Student: How does a binder grip a surface where charged, flexible side chains surround a few nonpolar ones? That is the problem at this site on a DUF1330 domain-containing protein from Mycolicibacterium.

The target sequence is: MNGERPDLEALSRLPADRPVVMVNLMKFTAQGRDGYQRYVDEATPHLKRIGARVRYAGDRRESVLGSDVWWDAIMVVEYPSPQAFIDMVTDPGYRDAHRLRNDALERHELIATTAWS

The starting minibinder, of 85 residues, is: SMTKKEILRELKKVLEEQVRENKGGNKDEIEALYAQIKKAVKEGDAKEFQHKMTKLQSFLYFEAGASDDTMYRVNALAAQLRALV

Modelled complex:
Amino acid sequence: MNGERPDLEALSRLPADRPVVMVNLMKFTAQGRDGYQRYVDEATPHLKRIGARVRYAGDRRESVLGSDVWWDAIMVVEYPSPQAFIDMVTDPGYRDAHRLRNDALERHELIATTAWS
Amino acid sequence: SMTKKEILRELKKVLEEQVRENKGGNKDEIEALYAQIKKAVKEGDAKEFQHKMTKLQSFLYFEAGASDDTMYRVNALAAQLRALV
Repeated sequence: MNGERPDLEALSRLPADRPVVMVNLMKFTAQGRDGYQRYVDEATPHLKRIGARVRYAGDRRESVLGSDVWWDAIMVVEYPSPQAFIDMVTDPGYRDAHRLRNDALERHELIATTAWS
Repeated sequence: SMTKKEILRELKKVLEEQVRENKGGNKDEIEALYAQIKKAVKEGDAKEFQHKMTKLQSFLYFEAGASDDTMYRVNALAAQLRALV
């Protein structure tokens, strides 16, 4: 339980009036790709409600330069503010989606970024 | 629409219910966070408000075992305060 708690306090220190772009790095369980699609379906109404936008999602194919990485896929989601993400993950209605996400992933990292432009 | 004072009063009521329903558990942490939020709202300190309100929401959701109803009420009040700070 505590290992799945995002550091929302860190997000609360980011500029409140700027979008945050969350980079999801994901390694799926054996059945996880289908499970992750179910998460996406369940999460879509929540993302729409808070104004979030998927900027990119894709499978890892080749490591063209550098070392191999651990993750299978990347999903990049823009939230209109850090508070929008916080509101989503503390919404009781999001719990079922969160469980589906956790069940689909063997390992994941979620990194907050701000866009260069 | 509610004033800042009215929203803070409603937030206090919800938090008192949480403490009572948990037989006094987490009382000190919740009361401290409420006091810090109230101060930030009265001072118009949006950054401090954002930080402390997030801390309260996270604590209630992940640590204090707040019910779904409590979280919906707290989150709605937080959004109303945020619009006014």

Tutor: It has to cover nonpolar atoms while finding partners for the polar groups it takes out of water. The starting binder sets its third and fourth helices against two target stretches, Arg5 to Ala16 and Gln83 to Arg95. All the structures and binding effects we discuss are computed predictions, with no laboratory measurement behind them. Each design is compared with the parent sequence, meaning the best one so far.

Student: What's the verdict on the binder substitutions Y61D and M71A together?

Tutor: Unfavourable, with far weaker predicted binding. In the parent sequence, Tyr61 on helix 3 lies against target Thr90 and Arg95 and hydrogen-bonds to that arginine, while Met71 on helix 4 touches target Pro92. The variant has no reliable bound arrangement. Shrinking both side chains probably removes useful packing, but their effects can't be separated.

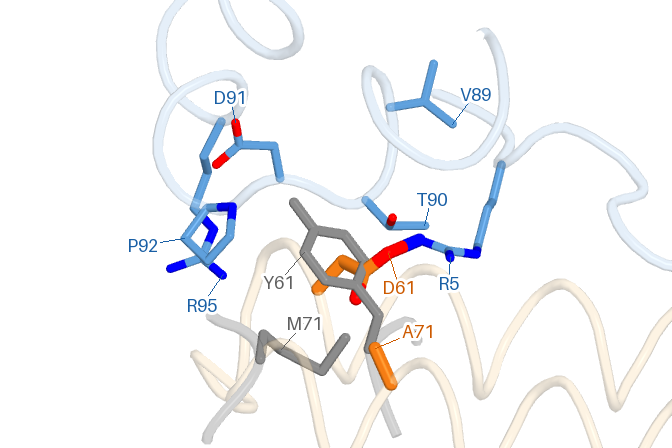
Y61D and M71A near target Thr90, Pro92 and Arg95, with old side chains gray, new ones orange and target residues blue. Here and below, any dashes link polar atoms that lie close in one sampled model; the description keeps to bonds found in a majority of the models.

Student: Assess whether S58Q, A66Y and R82V damage binding.

Tutor: They do; modelled binding suffers badly. Binder Ser58 hydrogen-bonds to target Arg5, Ala66 in a loop grazes target Arg95, and Arg82 on helix 4 hydrogen-bonds to target Gln83. Valine's side chain can't make that bond, and the other two add bulk, but the variant's placement is too uncertain to show which matters.

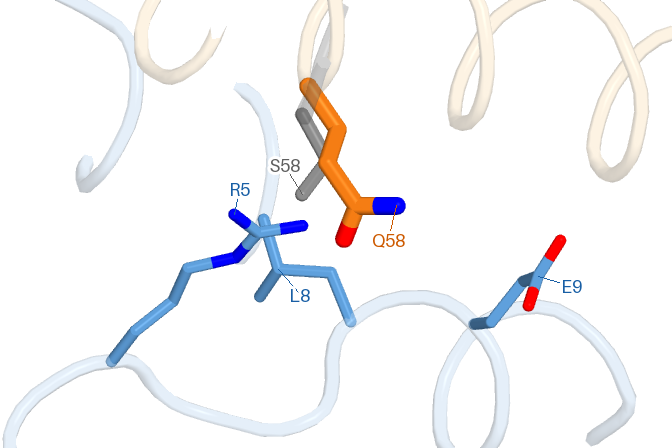
S58Q beside target Arg5, Leu8 and Glu9.

Student: True or false: Q50M would outperform the parent sequence.

Tutor: True, it is predicted to bind better. Gln50 on helix 3 rests against target Ser12 and Ala16. Methionine keeps Ser12 and trades Ala16 for Gln83, so it spans both target stretches. Its flexible, nonpolar chain may settle well between them. Q50M joins the parent sequence.

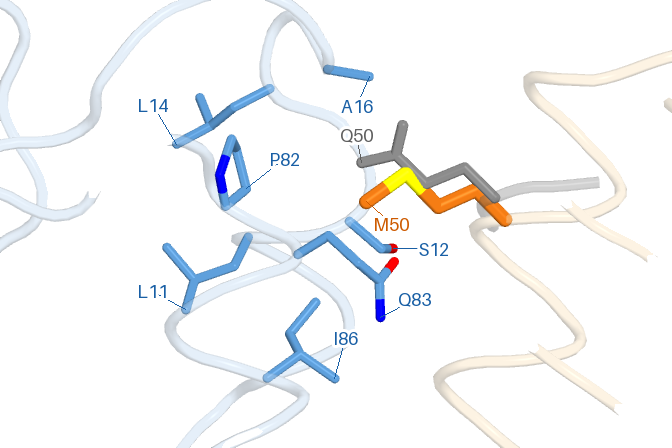
Q50M among target Ser12, Ala16 and Gln83.

Student: What's the verdict on K55N?

Tutor: Unfavourable, with weaker computed binding. Lys55 on helix 3 leans on target Glu9, and so does asparagine, so the contacts alone don't explain it. A longer, positive side chain may simply be a better neighbour for glutamate.

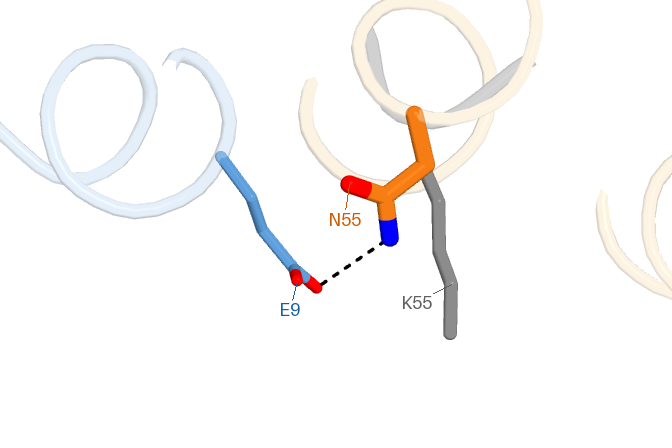
K55N next to target Glu9.

Student: Do K38E, H51N and Y61F together damage binding?

Tutor: They do; predicted binding falls sharply. Binder position 38, on helix 2, has no lasting target contact either way. His51 on helix 3 lies against target Glu9 and Arg13 and hydrogen-bonds to Ser12; asparagine keeps only the bond. Phe61 retains tyrosine's packing against target Thr90 and Arg95. Binder Arg82 gains a salt bridge to target Asp87, which doesn't rescue the design.

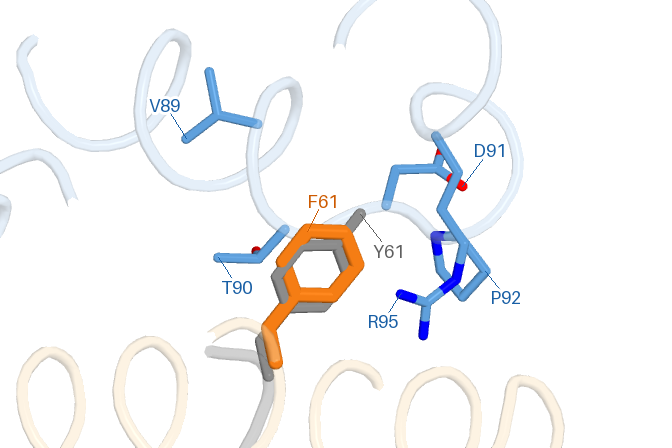
Y61F with target Thr90, Pro92 and Arg95.

Student: True or false: E63W would bind better than the parent sequence.

Tutor: False, it is expected to do far worse. Glu63 on helix 3 forms a salt bridge with target Arg5, and with tryptophan no dependable complex emerges. The likely cost is losing the negative charge, though the large ring may also be hard to accommodate.

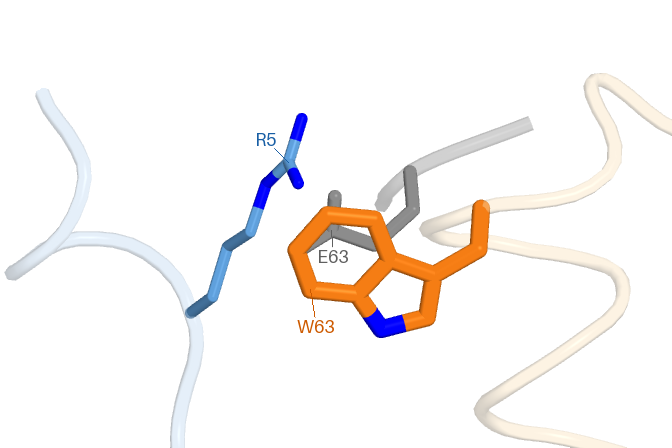
E63W beside target Arg5.

Student: What's the verdict on S1G with H51N?

Tutor: Unfavourable, with much weaker modelled binding. The binder's first residue makes no steady target contact in either form. Asn51 again bonds to target Ser12 but gives up Glu9 and Arg13. New links elsewhere, from binder Gln57 to target Gln83 and binder Arg82 to target Asp87, don't compensate.

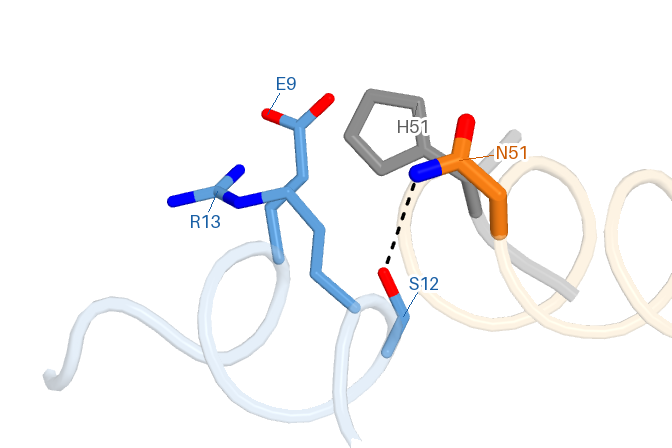
H51N near target Glu9, Ser12 and Arg13.

Student: Assess whether D68N, N75Q and R82V harm binding.

Tutor: They do, severely, in the prediction. All three alter polar contacts on helix 4: Asp68's salt bridge to target Arg95, Asn75's hydrogen bond to the backbone of target Thr90, and Arg82's bond to target Gln83. The substitutions respectively remove a charge, lengthen an amide's reach and remove a donor. The variant can't be placed with confidence, and any of them could be responsible.

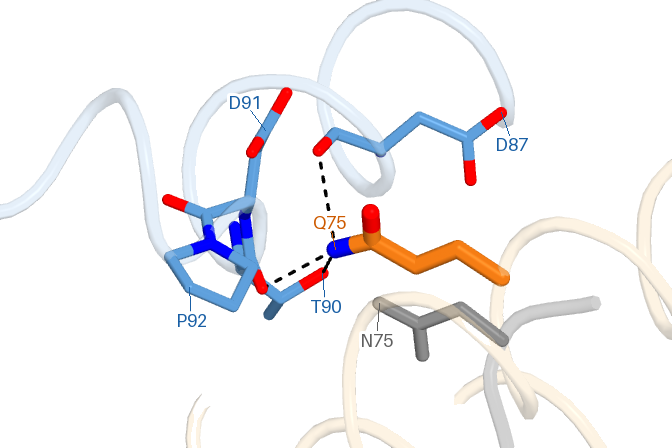
N75Q alongside target Asp87, Thr90 and Pro92.

Student: True or false: H51N with Y61F would outperform the parent sequence.

Tutor: False, it is predicted to underperform by a wide margin. Binder Phe61 still covers target Thr90 and Arg95, whereas Asn51 holds only its bond to target Ser12. The lost packing points toward position 51, though a paired change can't prove that.

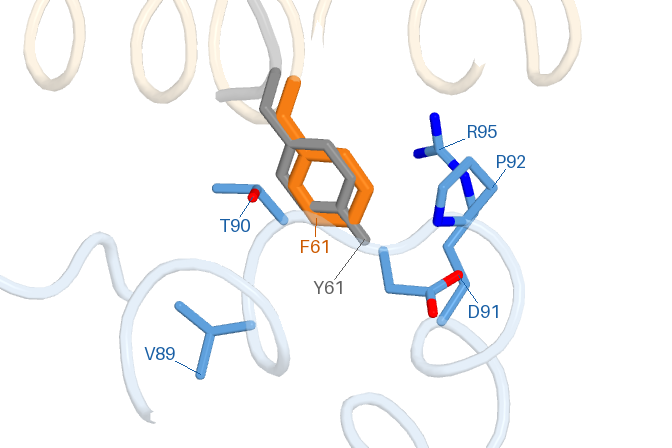
Y61F near target Thr90, Asp91 and Arg95.

Student: And the verdict on H51N alone?

Tutor: Unfavourable, with far weaker computed binding. The hydrogen bond to target Ser12 survives, while contact with Glu9 and Arg13 disappears. Histidine's ring apparently supplies a surface that the smaller amide can't. This substitution is enough to account for a large loss in the earlier designs containing it, so those say little about its companions.

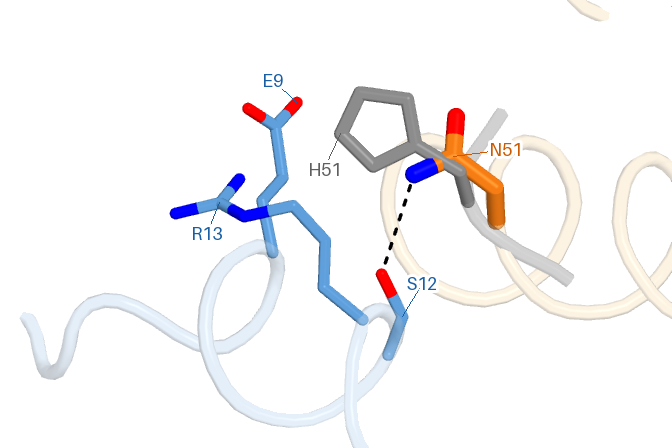
H51N with target Glu9, Ser12 and Arg13.

Student: Do D68Y and Y72V damage binding?

Tutor: They do; expected binding drops steeply. Both helix 4 positions still touch target Pro92, but the salt bridge from Asp68 to target Arg95 is gone. That is a plausible cause, although replacing Tyr72's ring with a small valine may contribute.

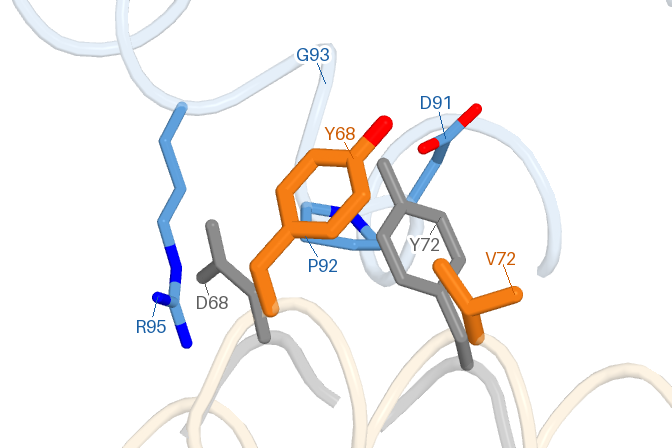
D68Y and Y72V around target Pro92, Gly93 and Arg95.

Student: True or false: Q57F would beat the parent sequence.

Tutor: False, its predicted binding is far poorer. Gln57 on helix 3 only brushes target Ile86 and Thr90, and the phenylalanine variant has no trustworthy bound position. A broad, rigid ring may not fit there, but there are no new contacts to confirm it.

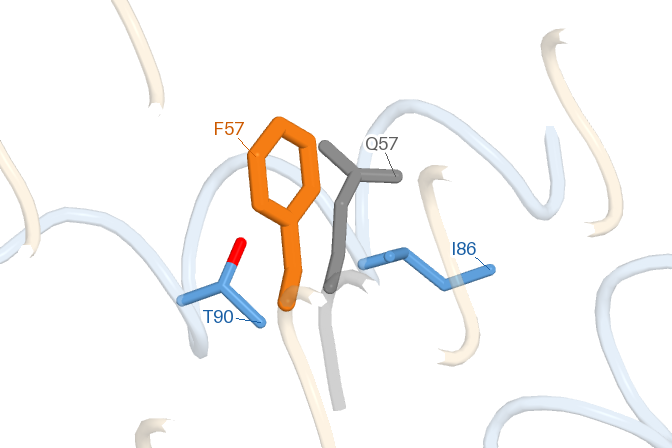
Q57F beside target Ile86 and Thr90.

Student: What's the verdict on Q57I with Y61F?

Tutor: Favourable: modelled binding improves. Binder Ile57 sits against target Thr90, which glutamine hardly reaches, and Phe61 keeps target Thr90 and Arg95 without a hydroxyl. A compact, branched side chain may suit threonine's methyl group better than either an amide or a large ring at 57. Neither substitution is isolated, and both enter the parent sequence alongside Met50.

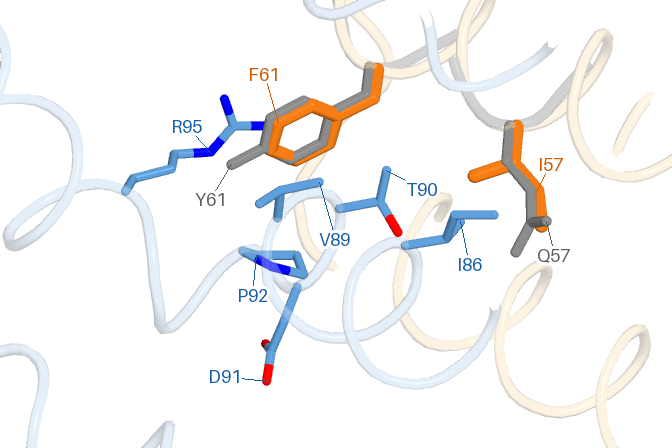
Q57I and Y61F with target Ile86, Thr90 and Arg95.

Student: Assess whether M50R, A66I and D69N damage binding.

Tutor: They don't; predicted binding improves. Binder Arg50 meets target Ala16 in place of methionine's Ser12 and Gln83, so spanning both stretches seems dispensable. Ile66, like alanine, only skims target Arg95, and position 69 on helix 4 has no steady partner before or after. Meanwhile binder Phe61 extends its packing to target Asp91 and Pro92. That may explain the gain, but no single substitution can claim it. All three carry forward.

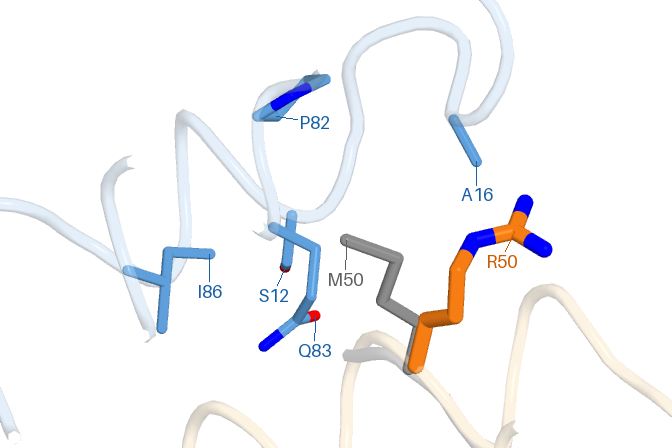
M50R among target Ser12, Ala16 and Gln83.

Student: True or false: M71Q with R82Y would outperform this parent sequence.

Tutor: False, it is computed to bind much more weakly. Binder Gln71 still touches target Pro92, and Tyr82 keeps both packing and a hydrogen bond with target Gln83. Binder Phe61 loses target Asp91, but the contacts hardly explain so large a drop. Added polarity at 71 or lost charge at 82 could matter.

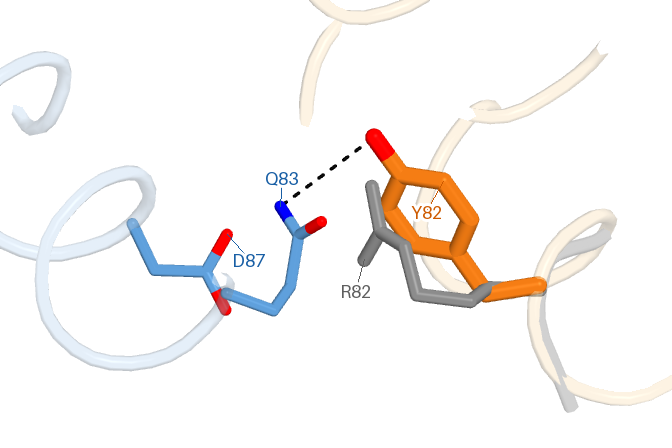
R82Y near target Gln83 and Asp87.

Student: What's the verdict on F59V, F61L and E63Q?

Tutor: Unfavourable, with far weaker predicted binding. On helix 3, Val59 loses a faint touch with target Arg5, and Gln63 loses both packing and the salt bridge there. Leu61 merely grazes target Val89 and Thr90, where phenylalanine covers Thr90, Asp91, Pro92 and Arg95. The hydrogen bonds from binder Ser58 and Arg82 also vanish, suggesting that the combination loosens the interface broadly.

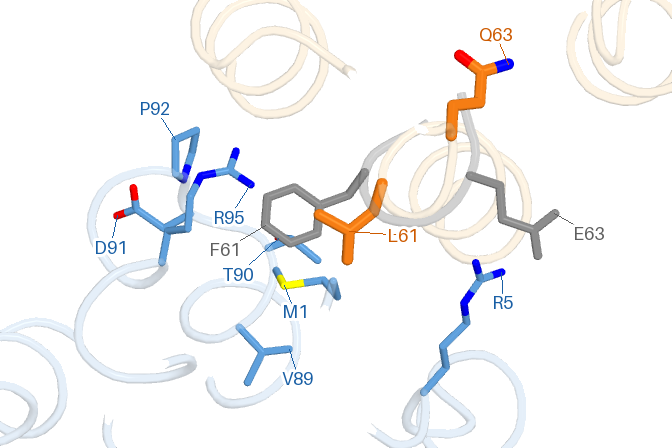
F61L and E63Q with target Arg5, Val89, Thr90 and Arg95.

Student: Assess whether D68F and N75D harm binding.

Tutor: They do; modelled binding suffers greatly. Binder Phe68 lies against target Pro92 and Arg95 but can't form aspartate's salt bridge. Asp75 loses the bond to target Thr90's backbone, probably because it lacks asparagine's donor group. Binder Arg82's bond to target Gln83 goes too. Either substitution could drive the loss.

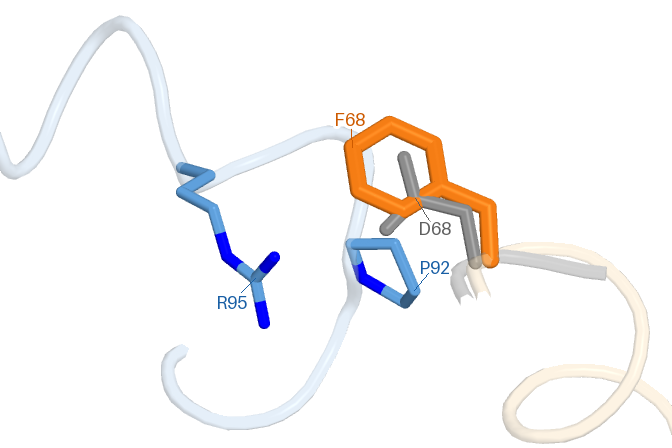
D68F beside target Pro92 and Arg95.

Student: Which design is best overall?

Tutor: The one carrying Q50R, Q57I, Y61F, A66I and D69N relative to the start. It is predicted to bind far better than the starting binder, with a confidently modelled interface.

Its sequence is: SMTKKEILRELKKVLEEQVRENKGGNKDEIEALYAQIKKAVKEGDAKEFRHKMTKLISFLFFEAGISDNTMYRVNALAAQLRALV

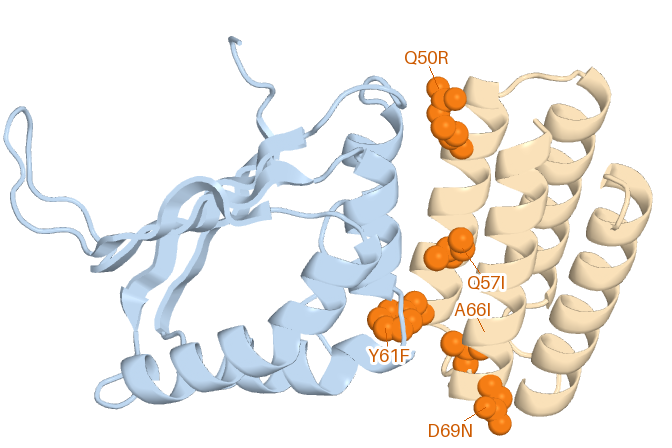
The final complex, with the target pale blue, the binder pale orange and side chains that differ from the start as orange spheres.

Student: So what does this target want from a binder?

Tutor: The predictions favour acidic partners for the target's arginines, binder Glu63 for Arg5 and binder Asp68 for Arg95, around a nonpolar centre. There they favour an aromatic ring at binder position 61 and isoleucine at 57, both against target Thr90, with binder Met71 and Tyr72 on target Pro92. Binder Thr54 and Phe62 also pack at the interface, though neither is varied.

Near target Glu9 and Ser12, they favour binder His51 and Lys55, while position 50 accepts long methionine or arginine. Binder Ser58, Asn75 and Arg82 supply hydrogen bonds to target Arg5, Thr90 and Gln83 respectively.

Single substitutions argue against asparagine at 51 or 55, phenylalanine at 57 and tryptophan at 63. With less certainty, because the changes come in groups, the predictions also disfavour removing the charge at 68 or 82, the ring at 61 or the amide donor at 75.